Fitting a minibinder to a CoA-binding domain

How does a small protein grip a surface where aromatic rings and small hydrophobic side chains sit among charges and exposed backbone? It has to cover the greasy patches without stranding polar groups away from water. That is the problem posed by this site, a stretch of helices and loops on a CoA-binding domain-containing protein from Actinomycetota.

Target sequence: MRERELADKAKVIAVVGASPDIYRPSNTVMRYLVAAGYDVRPVRPGGGTIYGRACVDSLSQIDVPIDIVDVFRNPGALVDVAKEAAQVGAKCLWLQEGLQSAEAARIAREAGLEYVENRCIKKVLNAAG

Starting minibinder, 63 residues: GPPPYEDEDEAYRYAGEYIKKSPEEMLAEFLRVMAANEPTEGQREALEEFLRQVEEYRRREAQ

Structure prediction before any mutation:
């Protein structure tokens, strides 16, 4: 299971489309990842903190290599997020449930990134116990 | 129910449906996952922040 291997090996996960609202999927997934011990970096406009982690406006503001870019953005933003992930040299572009983009996939793969779509990283991690 | 939020970022609406779990179920999951993994410096801080948010939501629902 390649998706599980990517998640297991990851240490730094950027959550793009992060939210402070506990009822939003991005918040629930971020909370799970923090509880599981990942170094989670929330990406959203407007600053602030989520679960003690300072929000940044863009992937380029993250000062360490990014293993997974975990995306909770509207479909219209996916291509731009893929370009940003490629520019910063992230290892994986991961589109959450309900999100897919042939163009984002092409951009990621041409830049050498692993690509996952329409998958919840929390469910992938939780499936094996 | 959860408080309403006004938010221009529609990615949240497409990236997933509103979570239907209760705050109590969410807390139980957090504690289970934390206990099953190697402790980190940030887990306790995240738990404390989550508990404050749950208390805030409960106060809103009680009004």
């Amino acid at each position: 299971m390649r998706e599980r291997e990517l998640a297991d090996k990851a240490k730094v996960i950027a959550v793009v489309g992060a939210s402070p609202d506990i009822y939003r999927p991005s918040n629930t997934v971020m909370r799970y990842l923090v509880a599981a011990g990942y170094d989670v970096r929330p990406v959203r406009p407007g600053g602030g903190t989520i679960y003690g982690r300072a929000c940044v406006d863009s992937l380029s503001q993250i000062d360490v290599p990014i293993d997974i870019v975990d995306v909770f953005r509207n479909p219209g933003a996916l291509v731009d997020v893929a370009k940003e992930a490629a520019q910063v040299g992230a290892k994986c572009l991961w589109l959450q449930e309900g999100l897919q983009s042939a163009e984002a996939a092409r951009i990621a793969r041409e830049a050498g990134l692993e690509y996952v779509e329409n998958r919840c990283i929390k469910k992938v991690l939780n499936a094996a116990g | 129910g959860p408080p309403p939020y006004e938010d221009e970022d529609e990615a949240y609406r497409y990236a997933g449906e509103y979570i239907k779990k209760s705050p109590e179920e969410m807390l139980a999951e957090f504690l289970r996952v934390m206990a099953a993994n190697e402790p980190t410096e940030g887990q306790r801080e995240a738990l404390e922040e989550f508990l404050r948010q749950v208390e805030e939501y409960r106060r809103r629902e009680a009004q």

Every structure and outcome here comes from computation, with nothing measured in an assay. Each variant is built on the baseline, the best design so far, and replaces it only by improving on it. Residues belong to the binder unless marked as the target's.

1. Problem: Predicted gain, loss or no change from E29->D? Solution: Loss. In helix 2, E29 lies against target Y32 and forms a salt bridge with target K122. Aspartate keeps the charge but is one carbon shorter, and the binder can no longer be placed reliably, which suggests that reach matters.

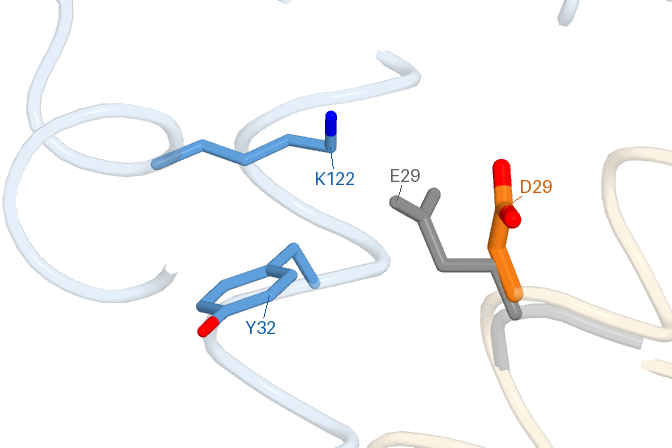
E29->D beside target Y32 and K122, with the old side chain gray, the new one orange and target residues blue. Dashes in these pictures mark polar contacts in a single prediction; the discussion ignores those that don't recur across predictions.

2. Problem: Does F30->L weaken the modelled interaction? Solution: No, it is essentially unaffected. F30, in helix 2, touches target R31 and A35, while leucine reaches only the arginine. Elsewhere, a new hydrogen bond from the A11 backbone to target R73 may offset contacts lost by M26 and Y57. The baseline keeps F30.

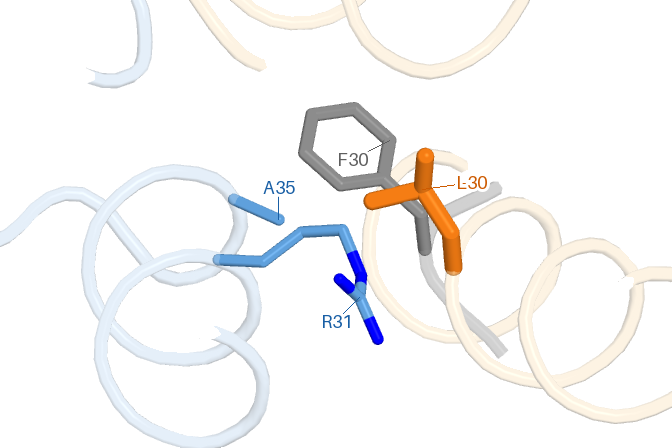
F30->L beside target R31 and A35.

3. Problem: How does E29->L compare with the baseline in predicted affinity? Solution: It falls short. Leucine could in principle cover target Y32 but cannot pair with target K122. The binder's placement becomes uncertain, so hydrophobic bulk seems a poor replacement for the acid.

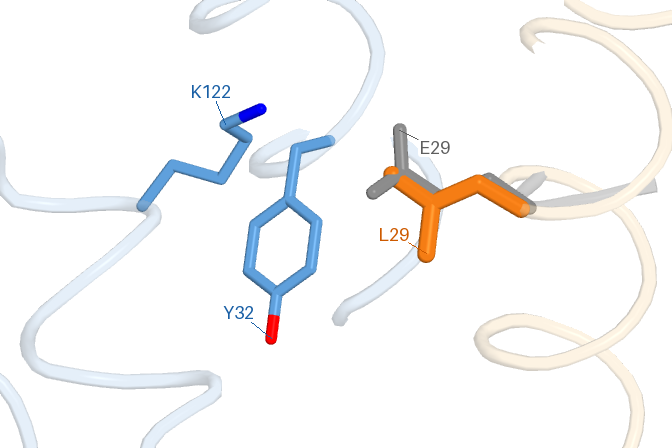
E29->L beside target Y32 and K122.

4. Problem: Is E10->Y/E29->Q predicted to strengthen or weaken binding? Solution: To weaken it. E10, in helix 1, has no stable partner, while glutamine at 29 removes the charge facing target K122. No dependable arrangement emerges. The missing salt bridge is a plausible cause, though the tyrosine may contribute.

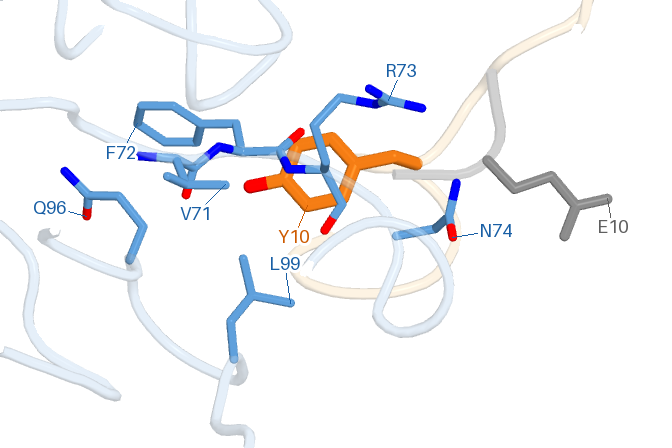
E10->Y, with the variant overlaid on the earlier pose, near target F72, R73, N74 and L99.

5. Problem: Is a gain, a loss or no change expected from D9->S/E17->I/I19->M/A46->Q? Solution: A large loss. D9 and E17 only graze the target. Loop residue I19, however, shares a backbone hydrogen bond with target Y23 and nestles against target Y23, P25 and T28, while A46 in helix 3 meets target Y51. The variant has no trustworthy placement, and the blame cannot be divided.

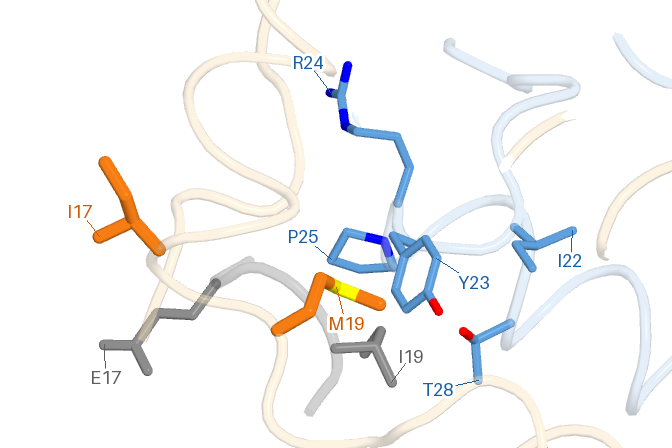
I19->M and E17->I near target Y23, P25 and T28.

6. Problem: Does A11->I/M26->Q weaken the computed interaction? Solution: Yes, it does. A11, in helix 1, brushes target R73 and N74, and M26, in helix 2, rests against target I22, Y23 and R31. Added bulk at the first site or a polar amide at the second could explain why the fit becomes uncertain.

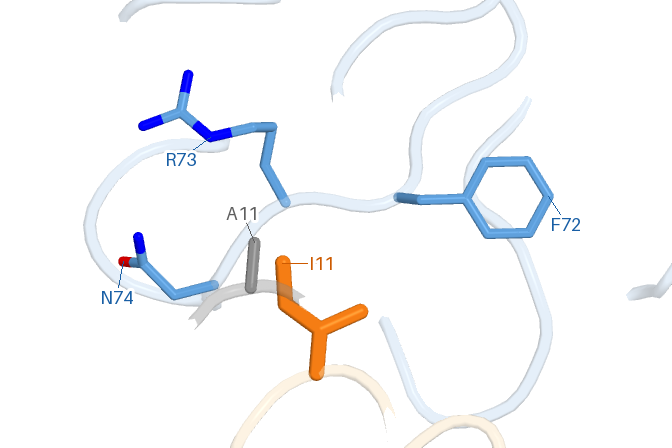
A11->I near target F72, R73 and N74.

7. Problem: Where does D9->H/E17->R/Y18->M/E29->K stand against the baseline in predicted affinity? Solution: Below it. Three acids disappear, along with the loop ring that meets target Y23, and the binding mode is unresolved. Lysine at 29 may repel target K122, but its effect is not isolated.

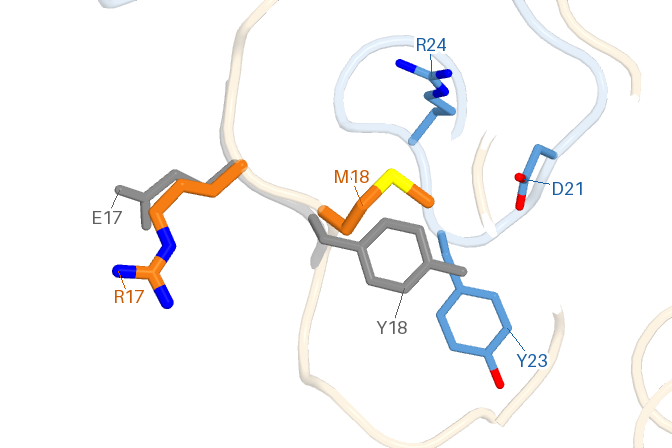
Y18->M and E17->R near target D21, Y23 and R24.

8. Problem: Is F30->M predicted to strengthen or weaken binding? Solution: To strengthen it. Methionine keeps the contact with target R31 and gives up target A35, which M34 now touches. Q43 gains a hydrogen bond to the backbone of target V34, although other contacts go, including Y57's bond to target D21. Since leucine makes little difference here, methionine's flexible, unbranched chain may be what lets the helices settle. This variant becomes the baseline.

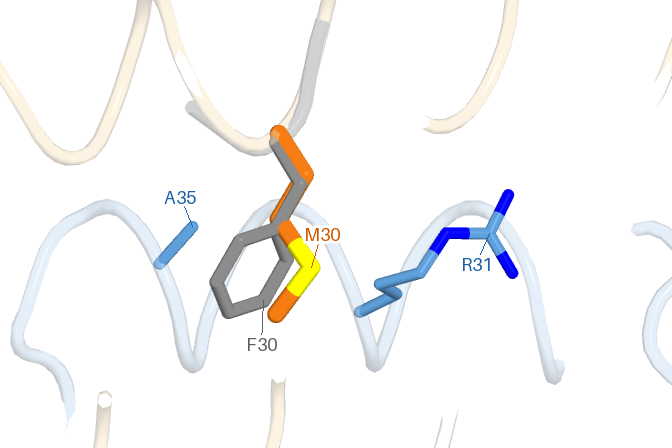
F30->M beside target R31 and A35.

9. Problem: Predicted gain, loss or no change from E29->D/M34->S? Solution: A large loss. Both helix 2 side chains shorten, one facing target K122 and the other target A35, and no reliable complex results. The drop exceeds that of E29->D alone, hinting that M34 matters, although the baselines differ.

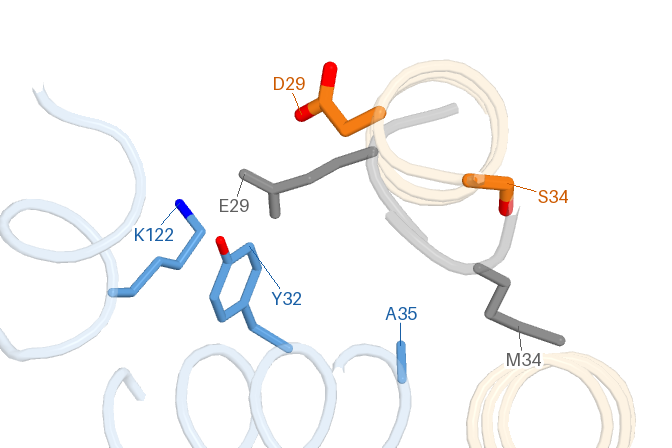
E29->D and M34->S with target Y32, A35 and K122.

10. Problem: Does Y57->K weaken the modelled interaction? Solution: Yes, it weakens it. Lysine in helix 3 still touches target Y23, as tyrosine does. Y14 loses target N74, but Y5 and Y12 gain contacts, so the contacts offer no clear explanation.

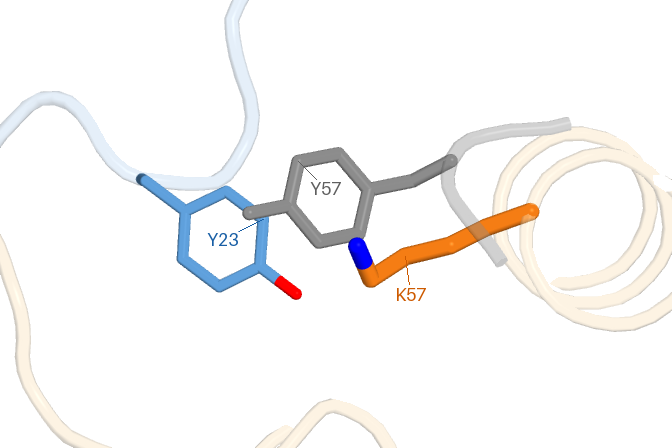
Y57->K beside target Y23.

11. Problem: How does R13->F compare with the baseline in expected affinity? Solution: It matches closely. This loop position goes from having no lasting partner to touching target G17 and S19, while Y14 trades target N74 for target F72. The added contacts bring no clear benefit, and R13 stays.

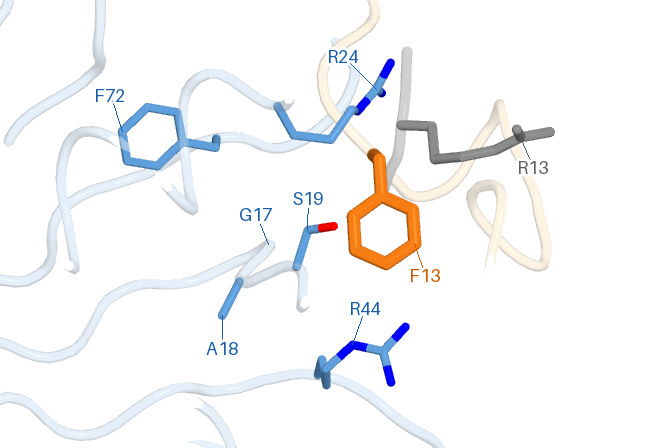
R13->F near target G17, S19 and F72.

12. Problem: Is D9->W/R13->K/K21->R/F50->Y predicted to strengthen or weaken binding? Solution: To weaken it greatly. F50, in helix 3, sits among target I22, R31 and Y51, where an added hydroxyl might fit poorly. Position 21 stays positive, having sat near target K122, and positions 9 and 13 start with little contact. With the variant's placement uncertain, the cause remains open.

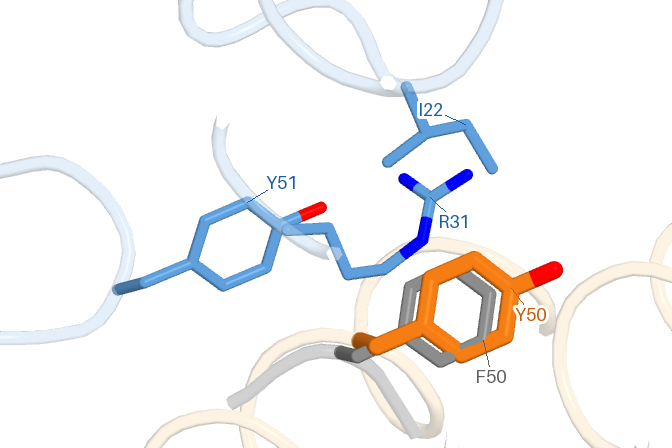
F50->Y among target I22, R31 and Y51.

13. Problem: Is a gain, a loss or no change computed for Y5->H/Q43->E/A46->V/E49->Q? Solution: A loss. Position 5 lets go of target D21. In helix 3, V46 touches more of the target and Q49 preserves its predecessor's contacts, but E43 loses the hydrogen bonds to the backbone of target V34 and A35. Glutamate lacks glutamine's hydrogen bond donor, which may be part of the cost.

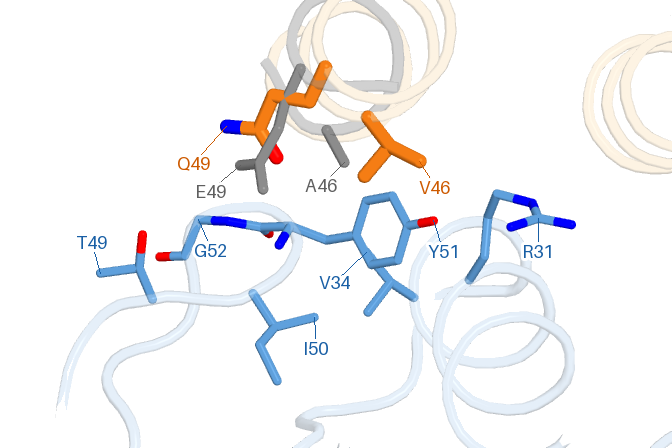
E49->Q and A46->V near target R31, V34, Y51 and G52.

14. Problem: Does Y5->F/E8->P/E10->D/Y18->R weaken the predicted interaction? Solution: No, the interaction tightens. In the loop, R18 maintains contact with target Y23 and adds a salt bridge to target D21, despite lying near the positive target R24. P8 gives up a salt bridge to target R44 but removes an acid close to target D21. F5 and D10 make little contact. Better charge matching around target D21 may explain the gain, and all four substitutions carry forward.

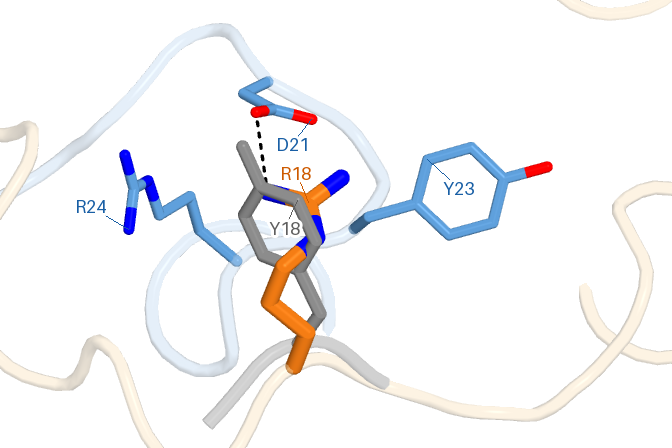
Y18->R beside target D21, Y23 and R24.

15. Problem: How does R13->L/P23->A/E29->R/F50->L compare with the baseline in modelled affinity? Solution: It falls far short. All four original residues touch the target: R13 at target G17, P23 at target Y23, E29 at target Y32 and K122, and F50 at target I22, R31 and Y51. The variant cannot be positioned with confidence. Charge reversal at 29 and loss of the ring at 50 are both suspects.

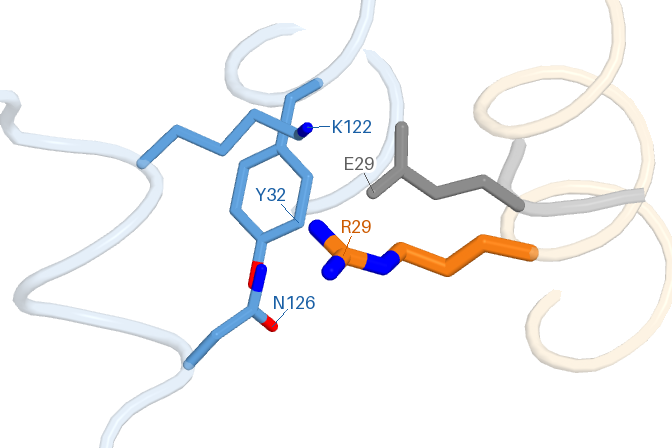
E29->R, with the variant overlaid on the earlier pose, near target Y32, K122 and N126.

16. Problem: Is M34->W expected to strengthen or weaken binding? Solution: To weaken it sharply. Tryptophan retains the helix 2 contact with target A35 and even adds a hydrogen bond to its backbone. Residues 12 to 14 gain contacts, while I19 loses target T28. The large ring may be awkward to accommodate, but the contacts do not account for such a drop.

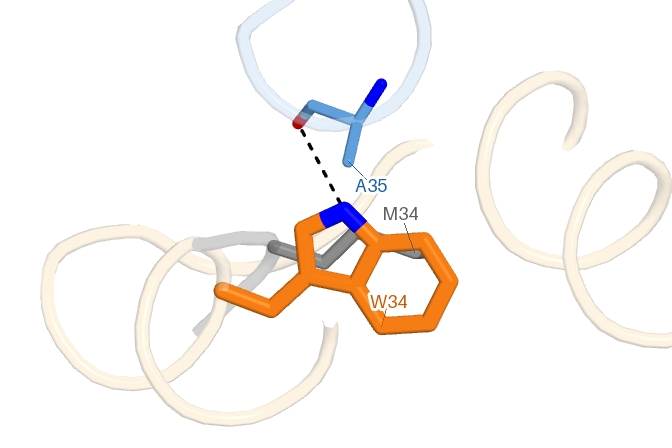
M34->W beside target A35.

17. Problem: Predicted gain, loss or no change from I19->S/L51->E? Solution: Gain. Serine keeps the loop's backbone hydrogen bond to target Y23 but sheds isoleucine's packing. Position 51, in helix 3, has no steady partner before or after. Elsewhere, Y14 gains a hydrogen bond to the backbone of target E97, P23 reaches target I22, and E29 leaves target Y32. The loop may sit more comfortably, though neither substitution is tested alone. Both join the baseline.

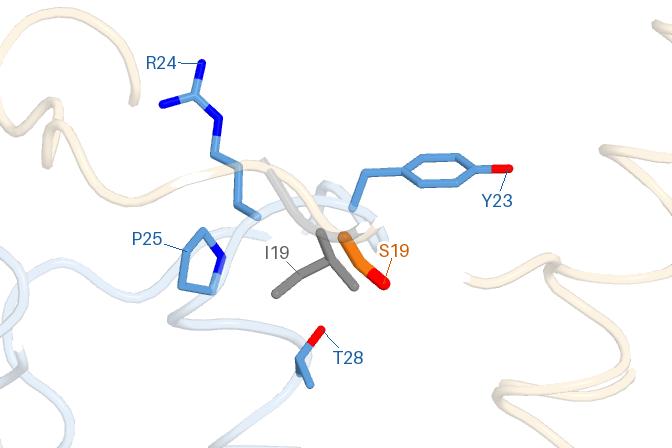
I19->S near target Y23, R24, P25 and T28.

18. Problem: Does D9->Y/Y14->M/R18->F/S19->K weaken the computed interaction? Solution: Yes, it loosens. Y14 lies against target P25, F72, R73 and L99 and bonds to target E97, whereas M14 holds none of these. F18 moves to target P25 and T28 without the salt bridge, K19 loses the backbone bond, and position 9 stays unengaged. The binder shifts, probably because several loop anchors go together.

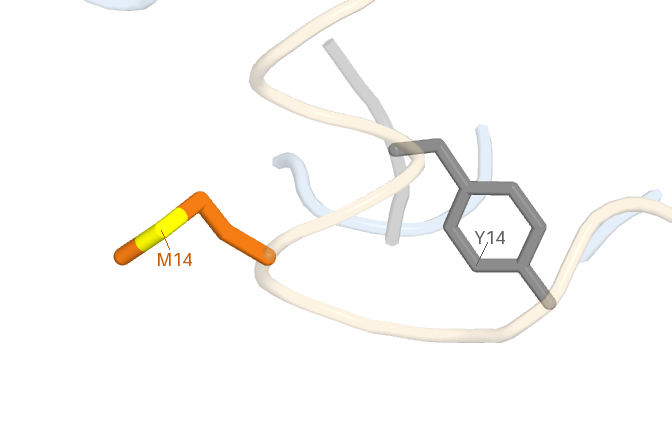
Y14->M, with the old binder overlaid on the new pose and no target residue close enough to draw.

The best design is variant 17, which carries Y5->F/E8->P/E10->D/Y18->R/I19->S/F30->M/L51->E. It is predicted to bind far better than the starting design, and its interface is modelled with confidence.

Final sequence: GPPPFEDPDDAYRYAGERSKKSPEEMLAEMLRVMAANEPTEGQREALEEFERQVEEYRRREAQ

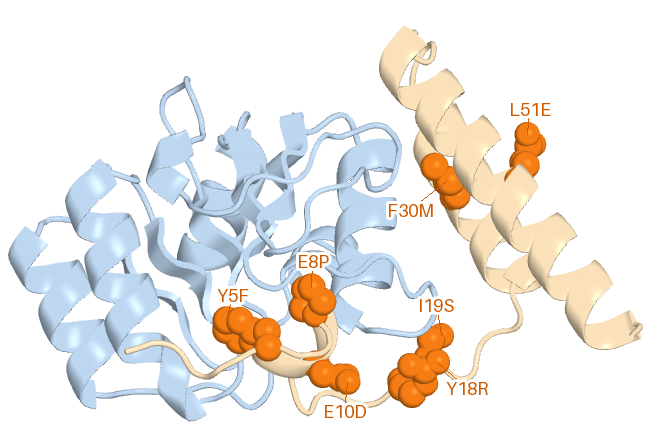
The final complex, with the target pale blue, the binder pale orange and side chains that differ from the start as orange spheres.

What does this target want? In helix 2, the predictions favor glutamate at 29, apparently for both its charge and its reach toward target K122. Every variant that replaces it fares worse. Around it they favor moderately sized hydrophobic side chains: M26 against target I22, Y23 and R31, M30 on target R31, and V33 and M34 around target A35.

In helix 3, the favored design has Q43 and E49 hydrogen bonding to the target's backbone, F50 among target I22, R31 and Y51, and Y57 on target Y23. Its loop places Y14 by target F72 and L99, pairs R18 with target D21, and bonds the backbone of the small S19 to target Y23. Apart from Y57, the evidence for these positions comes from combined substitutions.

The predictions argue against shortening or neutralizing E29, putting tryptophan at 34 or lysine at 57, and replacing the loop anchors together. Extra contacts alone are no guarantee of tighter predicted binding.